# Side-chain swaps in a minibinder for a Rotaria F-box protein

The target, an F-box domain-containing protein from Rotaria (possibly a single domain of it): MEFSFVQLMDLPNEILMIILKKLDNVDVLYSLMDVNTRLNQIVHDSIFTNKITLMKPIDQTLIQPDLLLDRFCSQILPKIHHKIKWLKLESASMEHILLAGDYPNLCQLDIFIMHKKPVIHFSGKKSNFHSFNHPIIKKDINLYYIVNGIL

The starting 75-residue minibinder: MSLNELYDKTARAIESLERAVEHMGGGPRRFEMKVLEGLVEVAEALDRELRRRGDHRGEGRRARELRAYRRFLAQ

Computed backbone of the complex, before any changes:
């Protein structure tokens, strides 16, 4: 996997940017960060770091979303959290993601709440946010409810 | 860098990525396939520009290569 991207190094940055801009930022960061110094500089560009969407795939046949989240939170987010301006996440992952960084430049936080089985800690949504003492709580927060069928 | 050289570098990157995808076995390779499609689109755009400029060197080879790349993507 990593060895296959070395051939991209013969291409000018303009060509690499054209290709990579069409992909999801999470995928670009996950796959190309720390491959080499040049790719690291490319993926740290604000185009790839401004907006991060960390949500489980709708198609659940994809590989291990929990392993992707764990690596992203431990190895990627600490390096780029200061560059993120818009973060989209699922409520179940919120604490894990927010503990990975300080997000000093975050302008927008979108939280998607999955209602398949209610998260008990979110039943009093205001109190949950107030008890979680993180600087991001003082930002604009949008809550989205997603209903995955009738229980 | 000339357009011919840029096409050739793009084509070599496509071929390298195809080999890497084949070596990975059965896992999902959505990111690699998306990069591959992007590279093929760039190679096709370079071929069109070379034809527009009247540079016919390697035109037949590029046509065969681009058809093969599209067949790989369609699998």
């Amino acid at each position: 996997m990593e060895f296959s991207f070395v051939q991209l190094m013969d291409l000018p940055n303009e060509i690499l940017m054209i290709i990579l801009k069409k992909l999801d930022n999470v995928d670009v960061l996950y796959s190309l960060m720390d491959v080499n110094t040049r790719l690291n500089q490319i993926v740290h560009d604000s185009i790839f770091t401004n907006k991060i969407t960390l949500m489980k795939p709708i198609d659940q046949t994809l590989i291990q979303p929990d392993l992707l989240l764990d690596r992203f939170c431990s190895q990627i987010l600490p390096k780029i959290h200061h560059k993120i301006k818009w973060l989209k996440l699922e409520s179940a992952s919120m604490e894990h993601i927010l503990l990975a960084g300080d997000y000093p430049n975050l302008c927008q936080l979108d939280i998607f709440i999955m209602h398949k089985k209610p998260v008990i800690h979110f039943s009093g949504k205001k109190s949950n946010f107030h008890s979680f003492n993180h600087p991001i709580i003082k930002k604009d927060i949008n809550l989205y409810y997603i209903v995955n069928g009738i229980l | 860098m000339s357009l011919n050289e840029l096409y050739d570098k793009t084509a070599r990157a496509i071929e390298s990525l195809e080999r890497a995808v084949e070596h990975m076995g059965g896992g999902p390779r959505r990111f690699e396939m998306k990069v591959l499609e992007g590279l093929v689109e760039v190679a096709e755009a370079l071929d069109r520009e070379l034809r527009r400029r009247g540079d016919h060197r390697g035109e037949g080879r590029r046509a065969r290569e681009l058809r093969a790349y599209r067949r790989f993507l369609a699998q």

The site is a largely helical, hydrophobic surface near the target's N-terminus. The binder's first helix runs past target Ser4, Gln7, Asp10, Pro12 and Ile15. Its second helix meets target residues including Phe5, Leu8, Ile19, Lys22, Leu23 and Leu32.

Every structure and binding effect here is computed, and none is measured. Each mutant is built from, and compared with, the best design so far, called the incumbent.

## G38W

Q: What happens when Gly38, in the binder's second helix, becomes tryptophan?

A: Predicted affinity is far lower. The glycine only grazes target Ile19, and the mutant has no reliable pose. An indole ring probably needs more room than this gap offers.

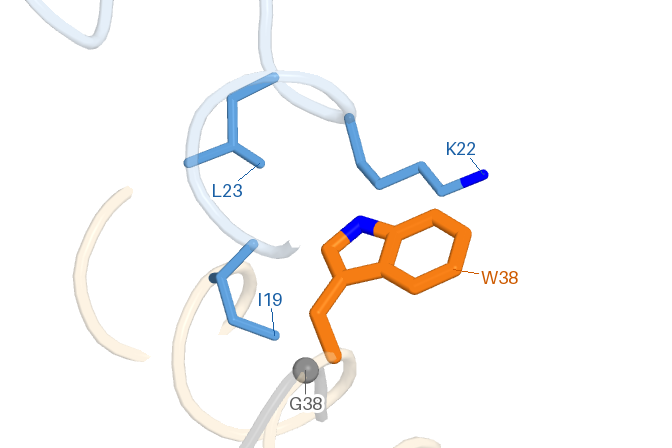
G38W beside target Ile19, Lys22 and Leu23, with the old side chain gray, the new one orange and target residues blue. Here and below, any dashes link polar atoms that lie close in one sampled model; the description keeps to bonds found in a majority of the models.

## L39W

Q: How does tryptophan fare one position along, at binder Leu39?

A: It is expected to hurt badly. Leucine rests against target Leu8 and Ile19, whereas the mutant cannot be placed with confidence. Both side chains are hydrophobic, so size or shape is the likely problem.

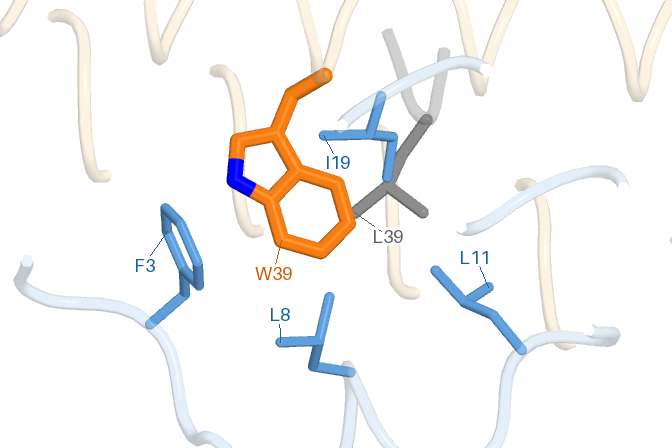
L39W with target Phe3, Leu8, Leu11 and Ile19.

## K9F

Q: What does phenylalanine do in place of Lys9, in the binder's first helix?

A: Predicted affinity is much lower. Lysine lies against target Asp10, and the swap leaves no trustworthy pose. A rigid, uncharged ring may be a poor neighbor for that carboxylate.

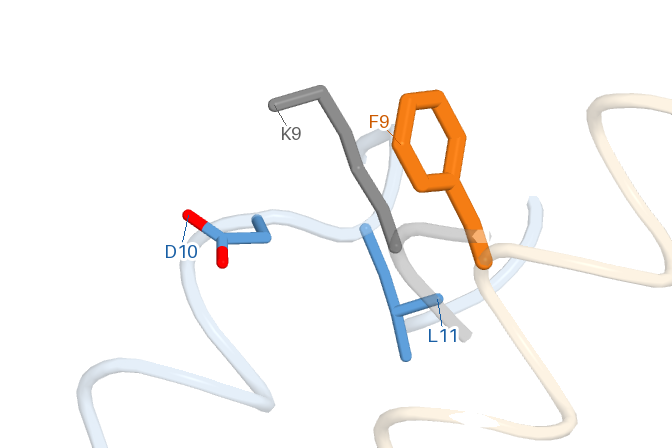
K9F near target Asp10 and Leu11.

## K9P, M24P, G38H and E41Q

Q: What follows from swapping these four binder residues together?

A: The set is expected to hurt severely. The original residues touch target Asp10, Met1, Ile19 and Lys22, respectively, and the mutant's placement is uncertain. Proline may disrupt the first helix, histidine may crowd position 38, and glutamine cannot form a salt bridge. No swap can be singled out.

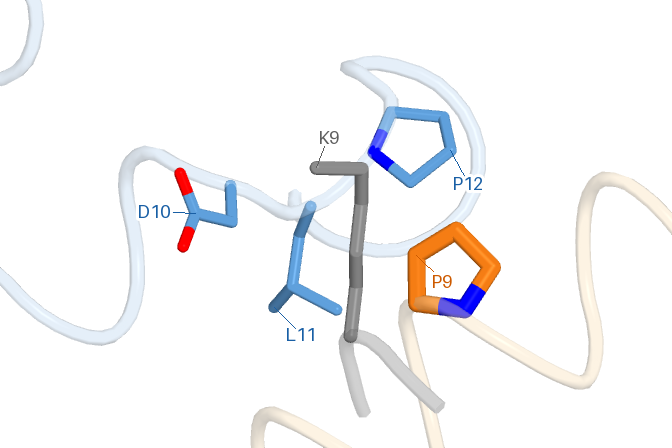
K9P with target Asp10, Leu11 and Pro12.

## L6R, K9A, P28F and R30V

Q: How do two swaps in each of the binder's first two helices play out?

A: Predicted affinity is lower. Binder Arg6 keeps the leucine's contact with target Ile15 and trades target Pro12 for a salt bridge to target Glu14. Binder Ala9 gives up target Asp10, Phe28 loses the proline's contact with target Ile63, and Val30 only brushes target Thr61. Binder Leu39 also leaves target Leu8. A new salt bridge does not guarantee a net gain.

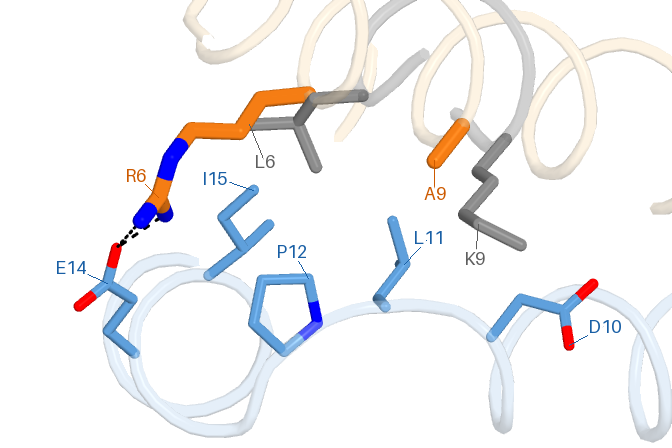
L6R and K9A among target Asp10, Pro12, Glu14 and Ile15.

## S16L, L17H, M24R and L39W

Q: What if tryptophan at binder position 39 comes with swaps in the first helix and the following loop?

A: Predicted affinity is again far lower. The original residues touch target Gln7, Ser4, Met1 and the Leu8/Ile19 pair, respectively, but the mutant has no dependable pose. L39W does comparable damage alone, so this says little about its companions.

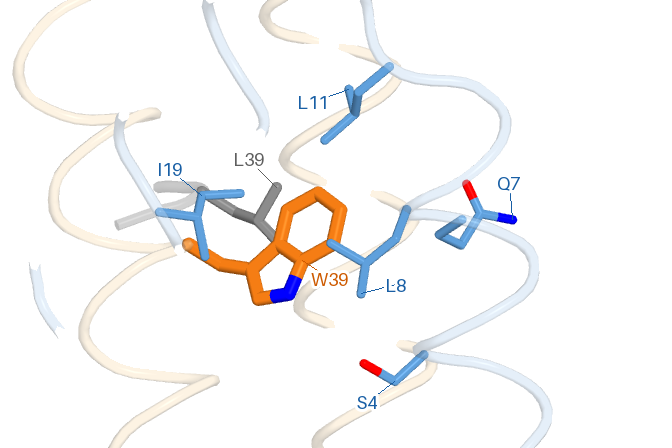
L39W with target Ser4, Gln7, Leu8, Leu11 and Ile19.

## V42A

Q: What comes of trimming Val42, in the binder's second helix, to alanine?

A: The trim is expected to hurt greatly. Valine sits against target Ile15 and Ile19, while alanine holds no steady contact. Binder Lys9, Met24 and Leu39 lose contacts too, suggesting that valine's branched side chain helps seat the whole binder.

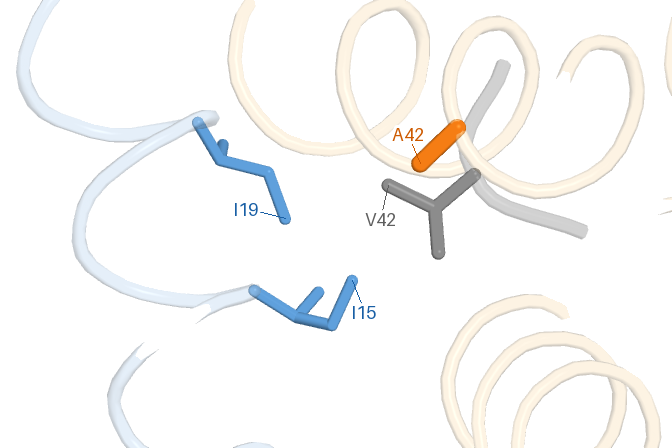
V42A opposite target Ile15 and Ile19.

## R30H

Q: What does histidine do in place of binder Arg30?

A: Predicted affinity is about the same. Arginine skims target Asp59, and histidine leans on target Thr61 instead. This second-helix position seems peripheral, and the incumbent stays.

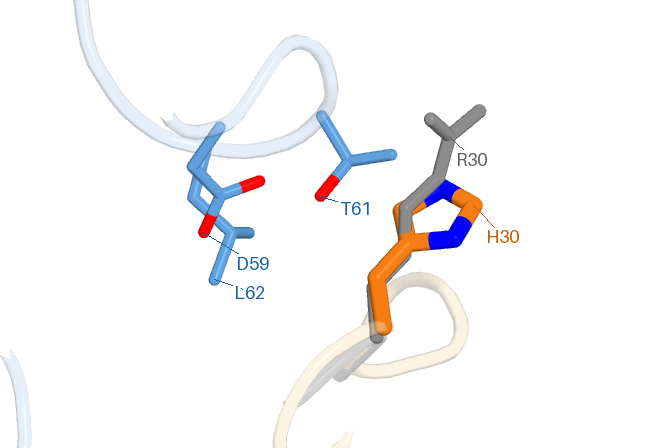
R30H near target Asp59, Thr61 and Leu62.

## G38A

Q: What happens when binder Gly38 gains a methyl group?

A: Predicted affinity is higher, and this mutant becomes the incumbent. Where glycine grazed target Ile19, alanine nestles against target Ile19 and Lys22. The gain comes despite lost contacts elsewhere, including binder Val42 with target Ile15. A methyl probably fills a gap too narrow for tryptophan, and alanine also favors helix formation.

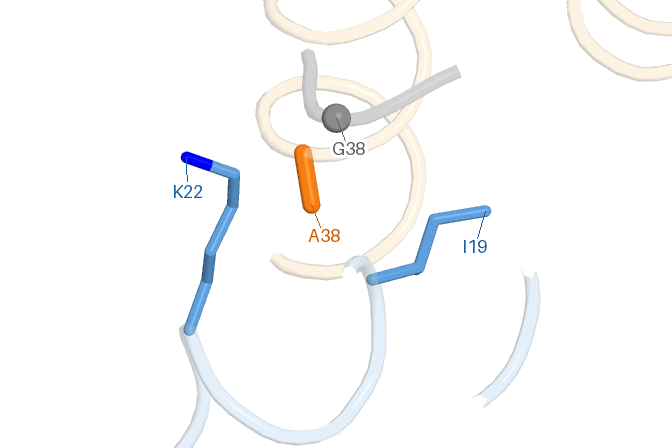
G38A beside target Ile19 and Lys22.

## E41K

Q: What is the effect of reversing the charge at binder Glu41?

A: The reversal is expected to hurt. Glutamate forms a salt bridge with target Lys22, whereas lysine finds no lasting partner. Replacing an attraction with neighboring positive charges likely explains the loss.

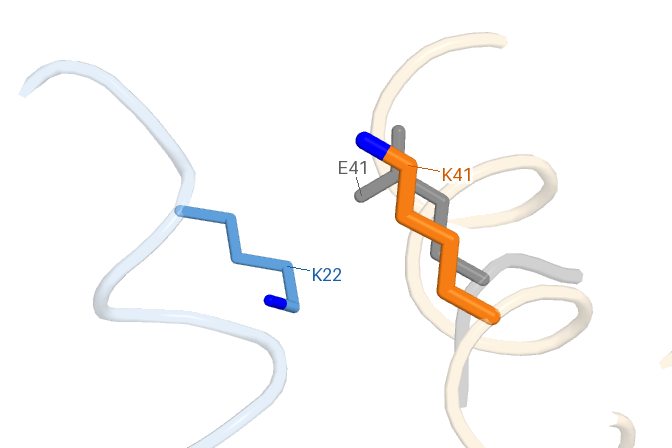
E41K opposite target Lys22.

## T10I

Q: How does isoleucine compare with Thr10 in the binder's first helix?

A: It is expected to help, and T10I joins G38A in the incumbent. Threonine hardly reaches target Leu11, while isoleucine settles against target Ile15, although binder Leu6 loses target Pro12. Both side chains are beta-branched, but the longer, nonpolar one seems to suit this greasy patch better.

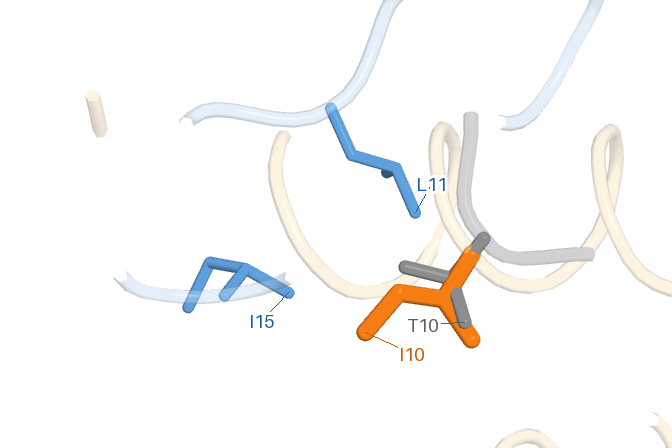
T10I with target Leu11 and Ile15.

## F31D

Q: What happens when aspartate replaces Phe31 in the binder's second helix?

A: Predicted affinity is drastically lower. The ring lies among target Phe3, Leu23, Asp27, Ser31 and Leu32, and without it no convincing pose emerges. Aspartate probably both removes a hydrophobic anchor and brings a negative charge near target Asp27.

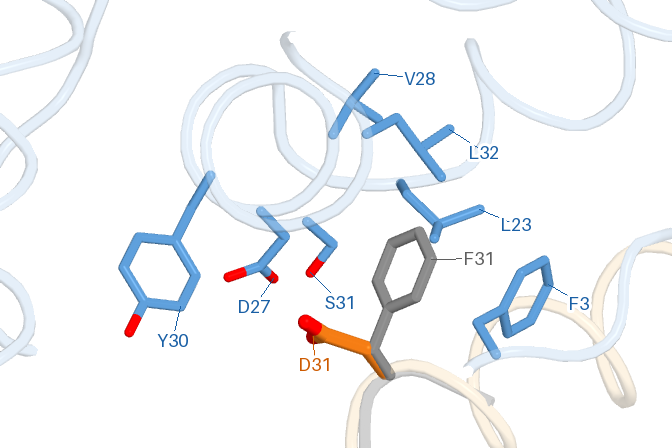
F31D laid onto the incumbent's pose, with target Phe3, Leu23, Asp27, Ser31 and Leu32.

## R12W

Q: What does tryptophan do at Arg12, in the binder's first helix?

A: Predicted affinity is essentially unchanged. Arginine only brushes target Gln7, and tryptophan makes no steady contact. Bulk seems tolerated here because it stays out of the interface. The swap is not kept.

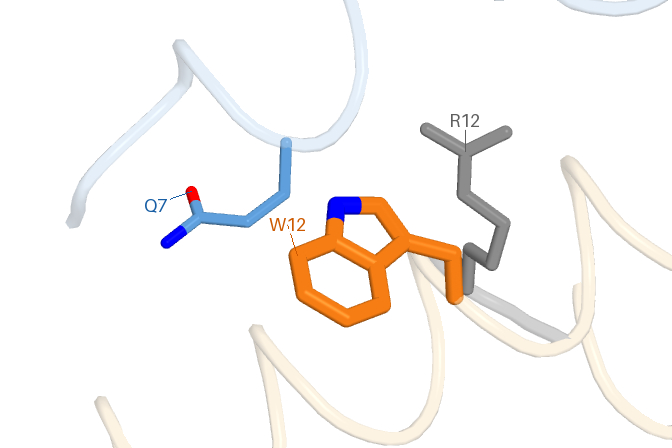
R12W near target Gln7.

## I10F, A20V, F31Q and E32Q

Q: How does the binder respond to larger residues at 10 and 20, with glutamines at 31 and 32?

A: Predicted affinity is far lower. In the incumbent, binder Ile10 meets target Ile15, Ala20 grazes target Ser4, and Phe31 and Glu32 both touch target Phe3. The mutant's pose is unreliable. Given F31D, losing the ring is a plausible cause, but the other swaps may contribute.

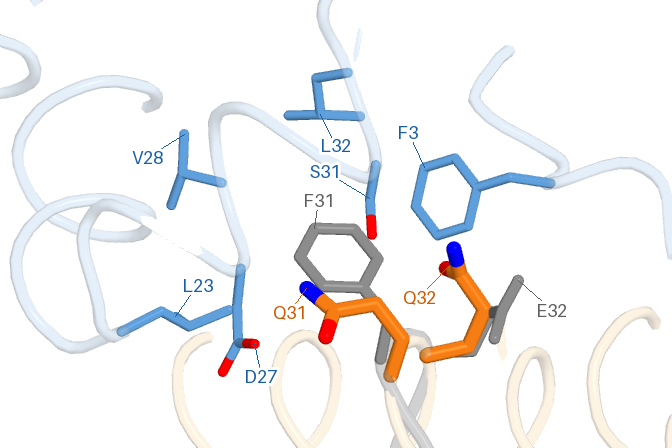
F31Q and E32Q laid onto the incumbent's pose, with target Phe3, Leu23, Asp27 and Leu32.

## S16L

Q: What about leucine alone in place of binder Ser16?

A: It is expected to hurt. Serine and leucine both rest on target Gln7, so the contacts do not explain the drop.

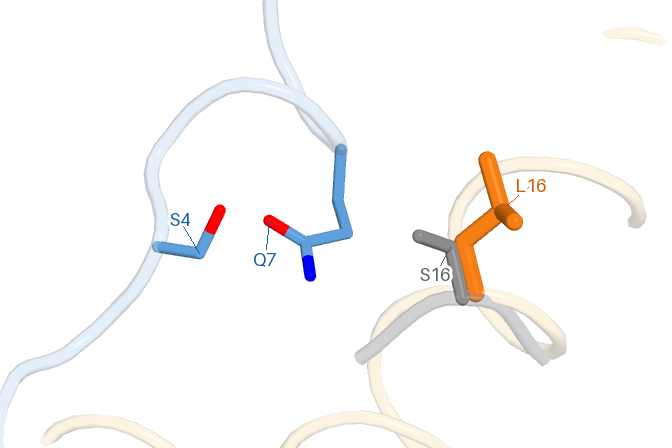
S16L beside target Ser4 and Gln7.

## L39I

Q: What happens when binder Leu39 becomes its isomer, isoleucine?

A: Predicted affinity holds about level, so the incumbent stays. Either residue contacts target Ile19, and elsewhere the binder gains some contacts while its Lys34 leaves target Leu23. At this size, the branching pattern seems to matter little.

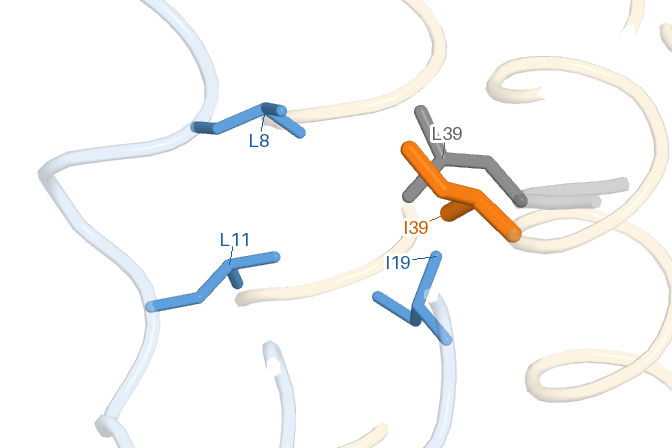
L39I with target Leu8, Leu11 and Ile19.

## K9L, R12S, S16N and V35W

Q: What results from three swaps in the binder's first helix plus tryptophan in its second?

A: Predicted affinity is lower. Binder Leu9 sits closer than lysine to target Asp10 and Leu11, while Ser12 and Asn16 form new hydrogen bonds to target Gln7. Where binder Val35 made only light contact, tryptophan reaches widely across target Phe5, Leu8, Ile19, Leu20, Leu23 and Leu32 and hydrogen-bonds to target Ser31.

However, the pose shifts, and binder Phe31 loses target Leu23 and Leu32. The new ring may displace the existing anchor, though no mutant isolates it.

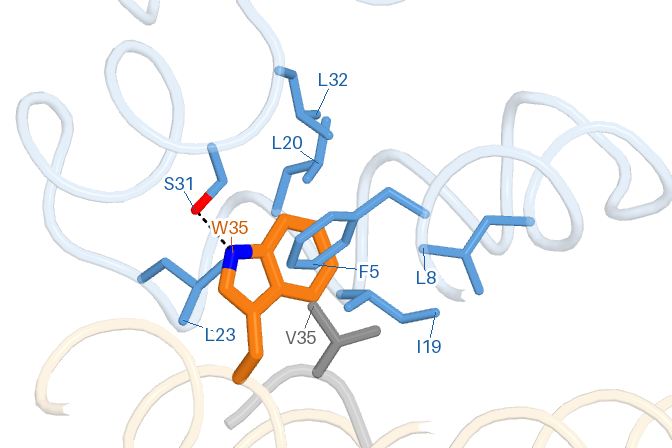
V35W among target Phe5, Leu8, Ile19, Leu23, Ser31 and Leu32.

## G27R, E32W, L39A and A68R

Q: How do three swaps in the binder's second helix and one in its third add up?

A: Predicted affinity is higher, and all four enter the incumbent. Binder Gly27 had no steady contact, but arginine forms a salt bridge with target Asp27, lies against target Tyr30 and hydrogen-bonds to target Ser31. Binder Glu32 touched target Phe3, whereas tryptophan covers target Phe5, Leu8 and Leu32.

Binder Ala39 retains target Ile19, binder Val42 gains it, and position 68 stays clear of the target. The charge pairing and hydrophobic cover are plausible contributors, but the credit belongs to the set.

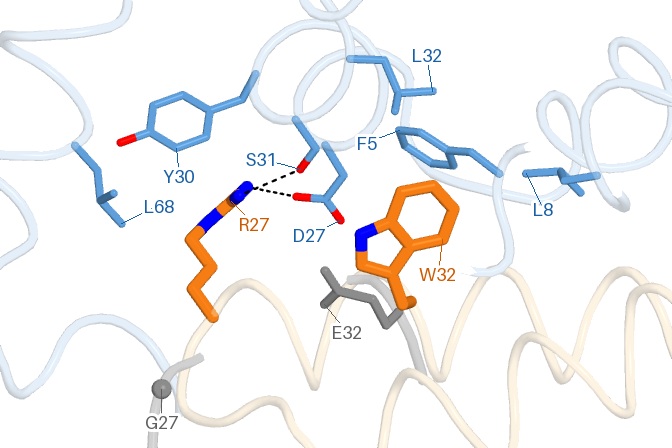
E32W and G27R with target Phe5, Leu8, Asp27, Tyr30, Ser31 and Leu32.

## A39R

Q: What does arginine do in place of binder Ala39?

A: It is expected to hurt badly. Arginine still touches target Ile19, but binder Val42 loses that residue and binder Glu41 no longer lies against target Lys22. A long, charged side chain may push this end of the helix away. The incumbent stays.

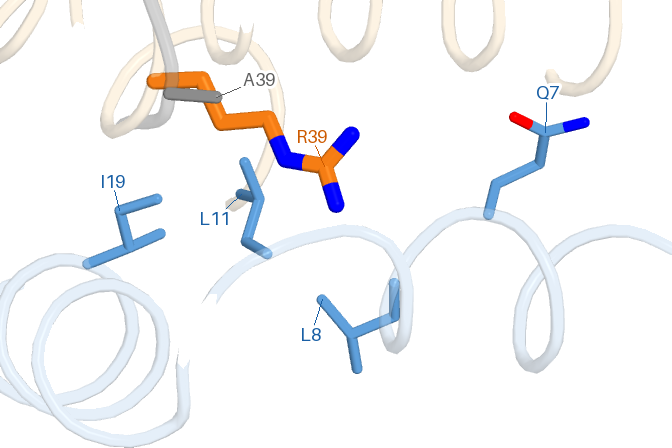
A39R with target Gln7, Leu8, Leu11 and Ile19.

## The resulting design

The best design overall: MSLNELYDKIARAIESLERAVEHMGGRPRRFWMKVLEAAVEVAEALDRELRRRGDHRGEGRRARELRRYRRFLAQ

It carries T10I, G27R, E32W, G38A, L39A and A68R. Its predicted affinity is far higher than the starting design's, and its interface is modelled with confidence.

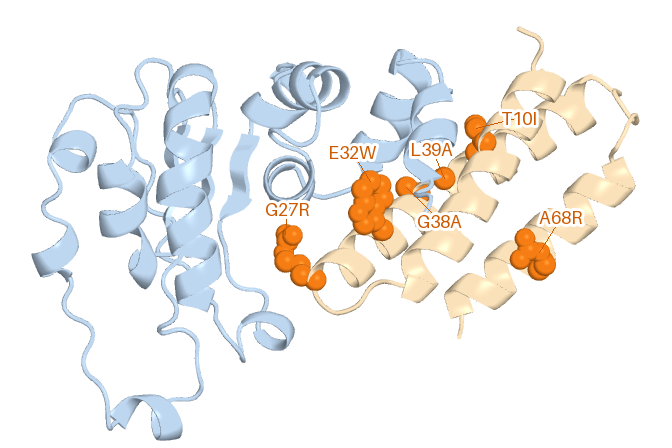
The final complex, with the target pale blue, the binder pale orange and side chains that differ from the start as orange spheres.

## What this target wants

The predictions favor a hydrophobic second helix fitted closely to the target. Binder Phe31 supplies a ring against target Leu23, Val28 and Leu32. Around target Ile19, the binder does well with alanine at 38, valine at 42 and a small or medium aliphatic residue at 39. From the first helix, binder Ile10 covers target Ile15.

At the edges, the predictions favor complementary charges, with binder Glu41 facing target Lys22 and binder Lys9 facing target Asp10. Binder Arg27 by target Asp27 and binder Trp32 over target Phe5, Leu8 and Leu32 also fit, though their support comes only from a combined mutant.

The binder swaps to avoid, by these predictions, are tryptophan at 38 or 39, arginine at 39, alanine at 42, lysine at 41, phenylalanine at 9, leucine at 16 and aspartate in place of the ring at 31. Binder positions 12 and 30 appear tolerant, but the single swaps tried there bring no predicted gain.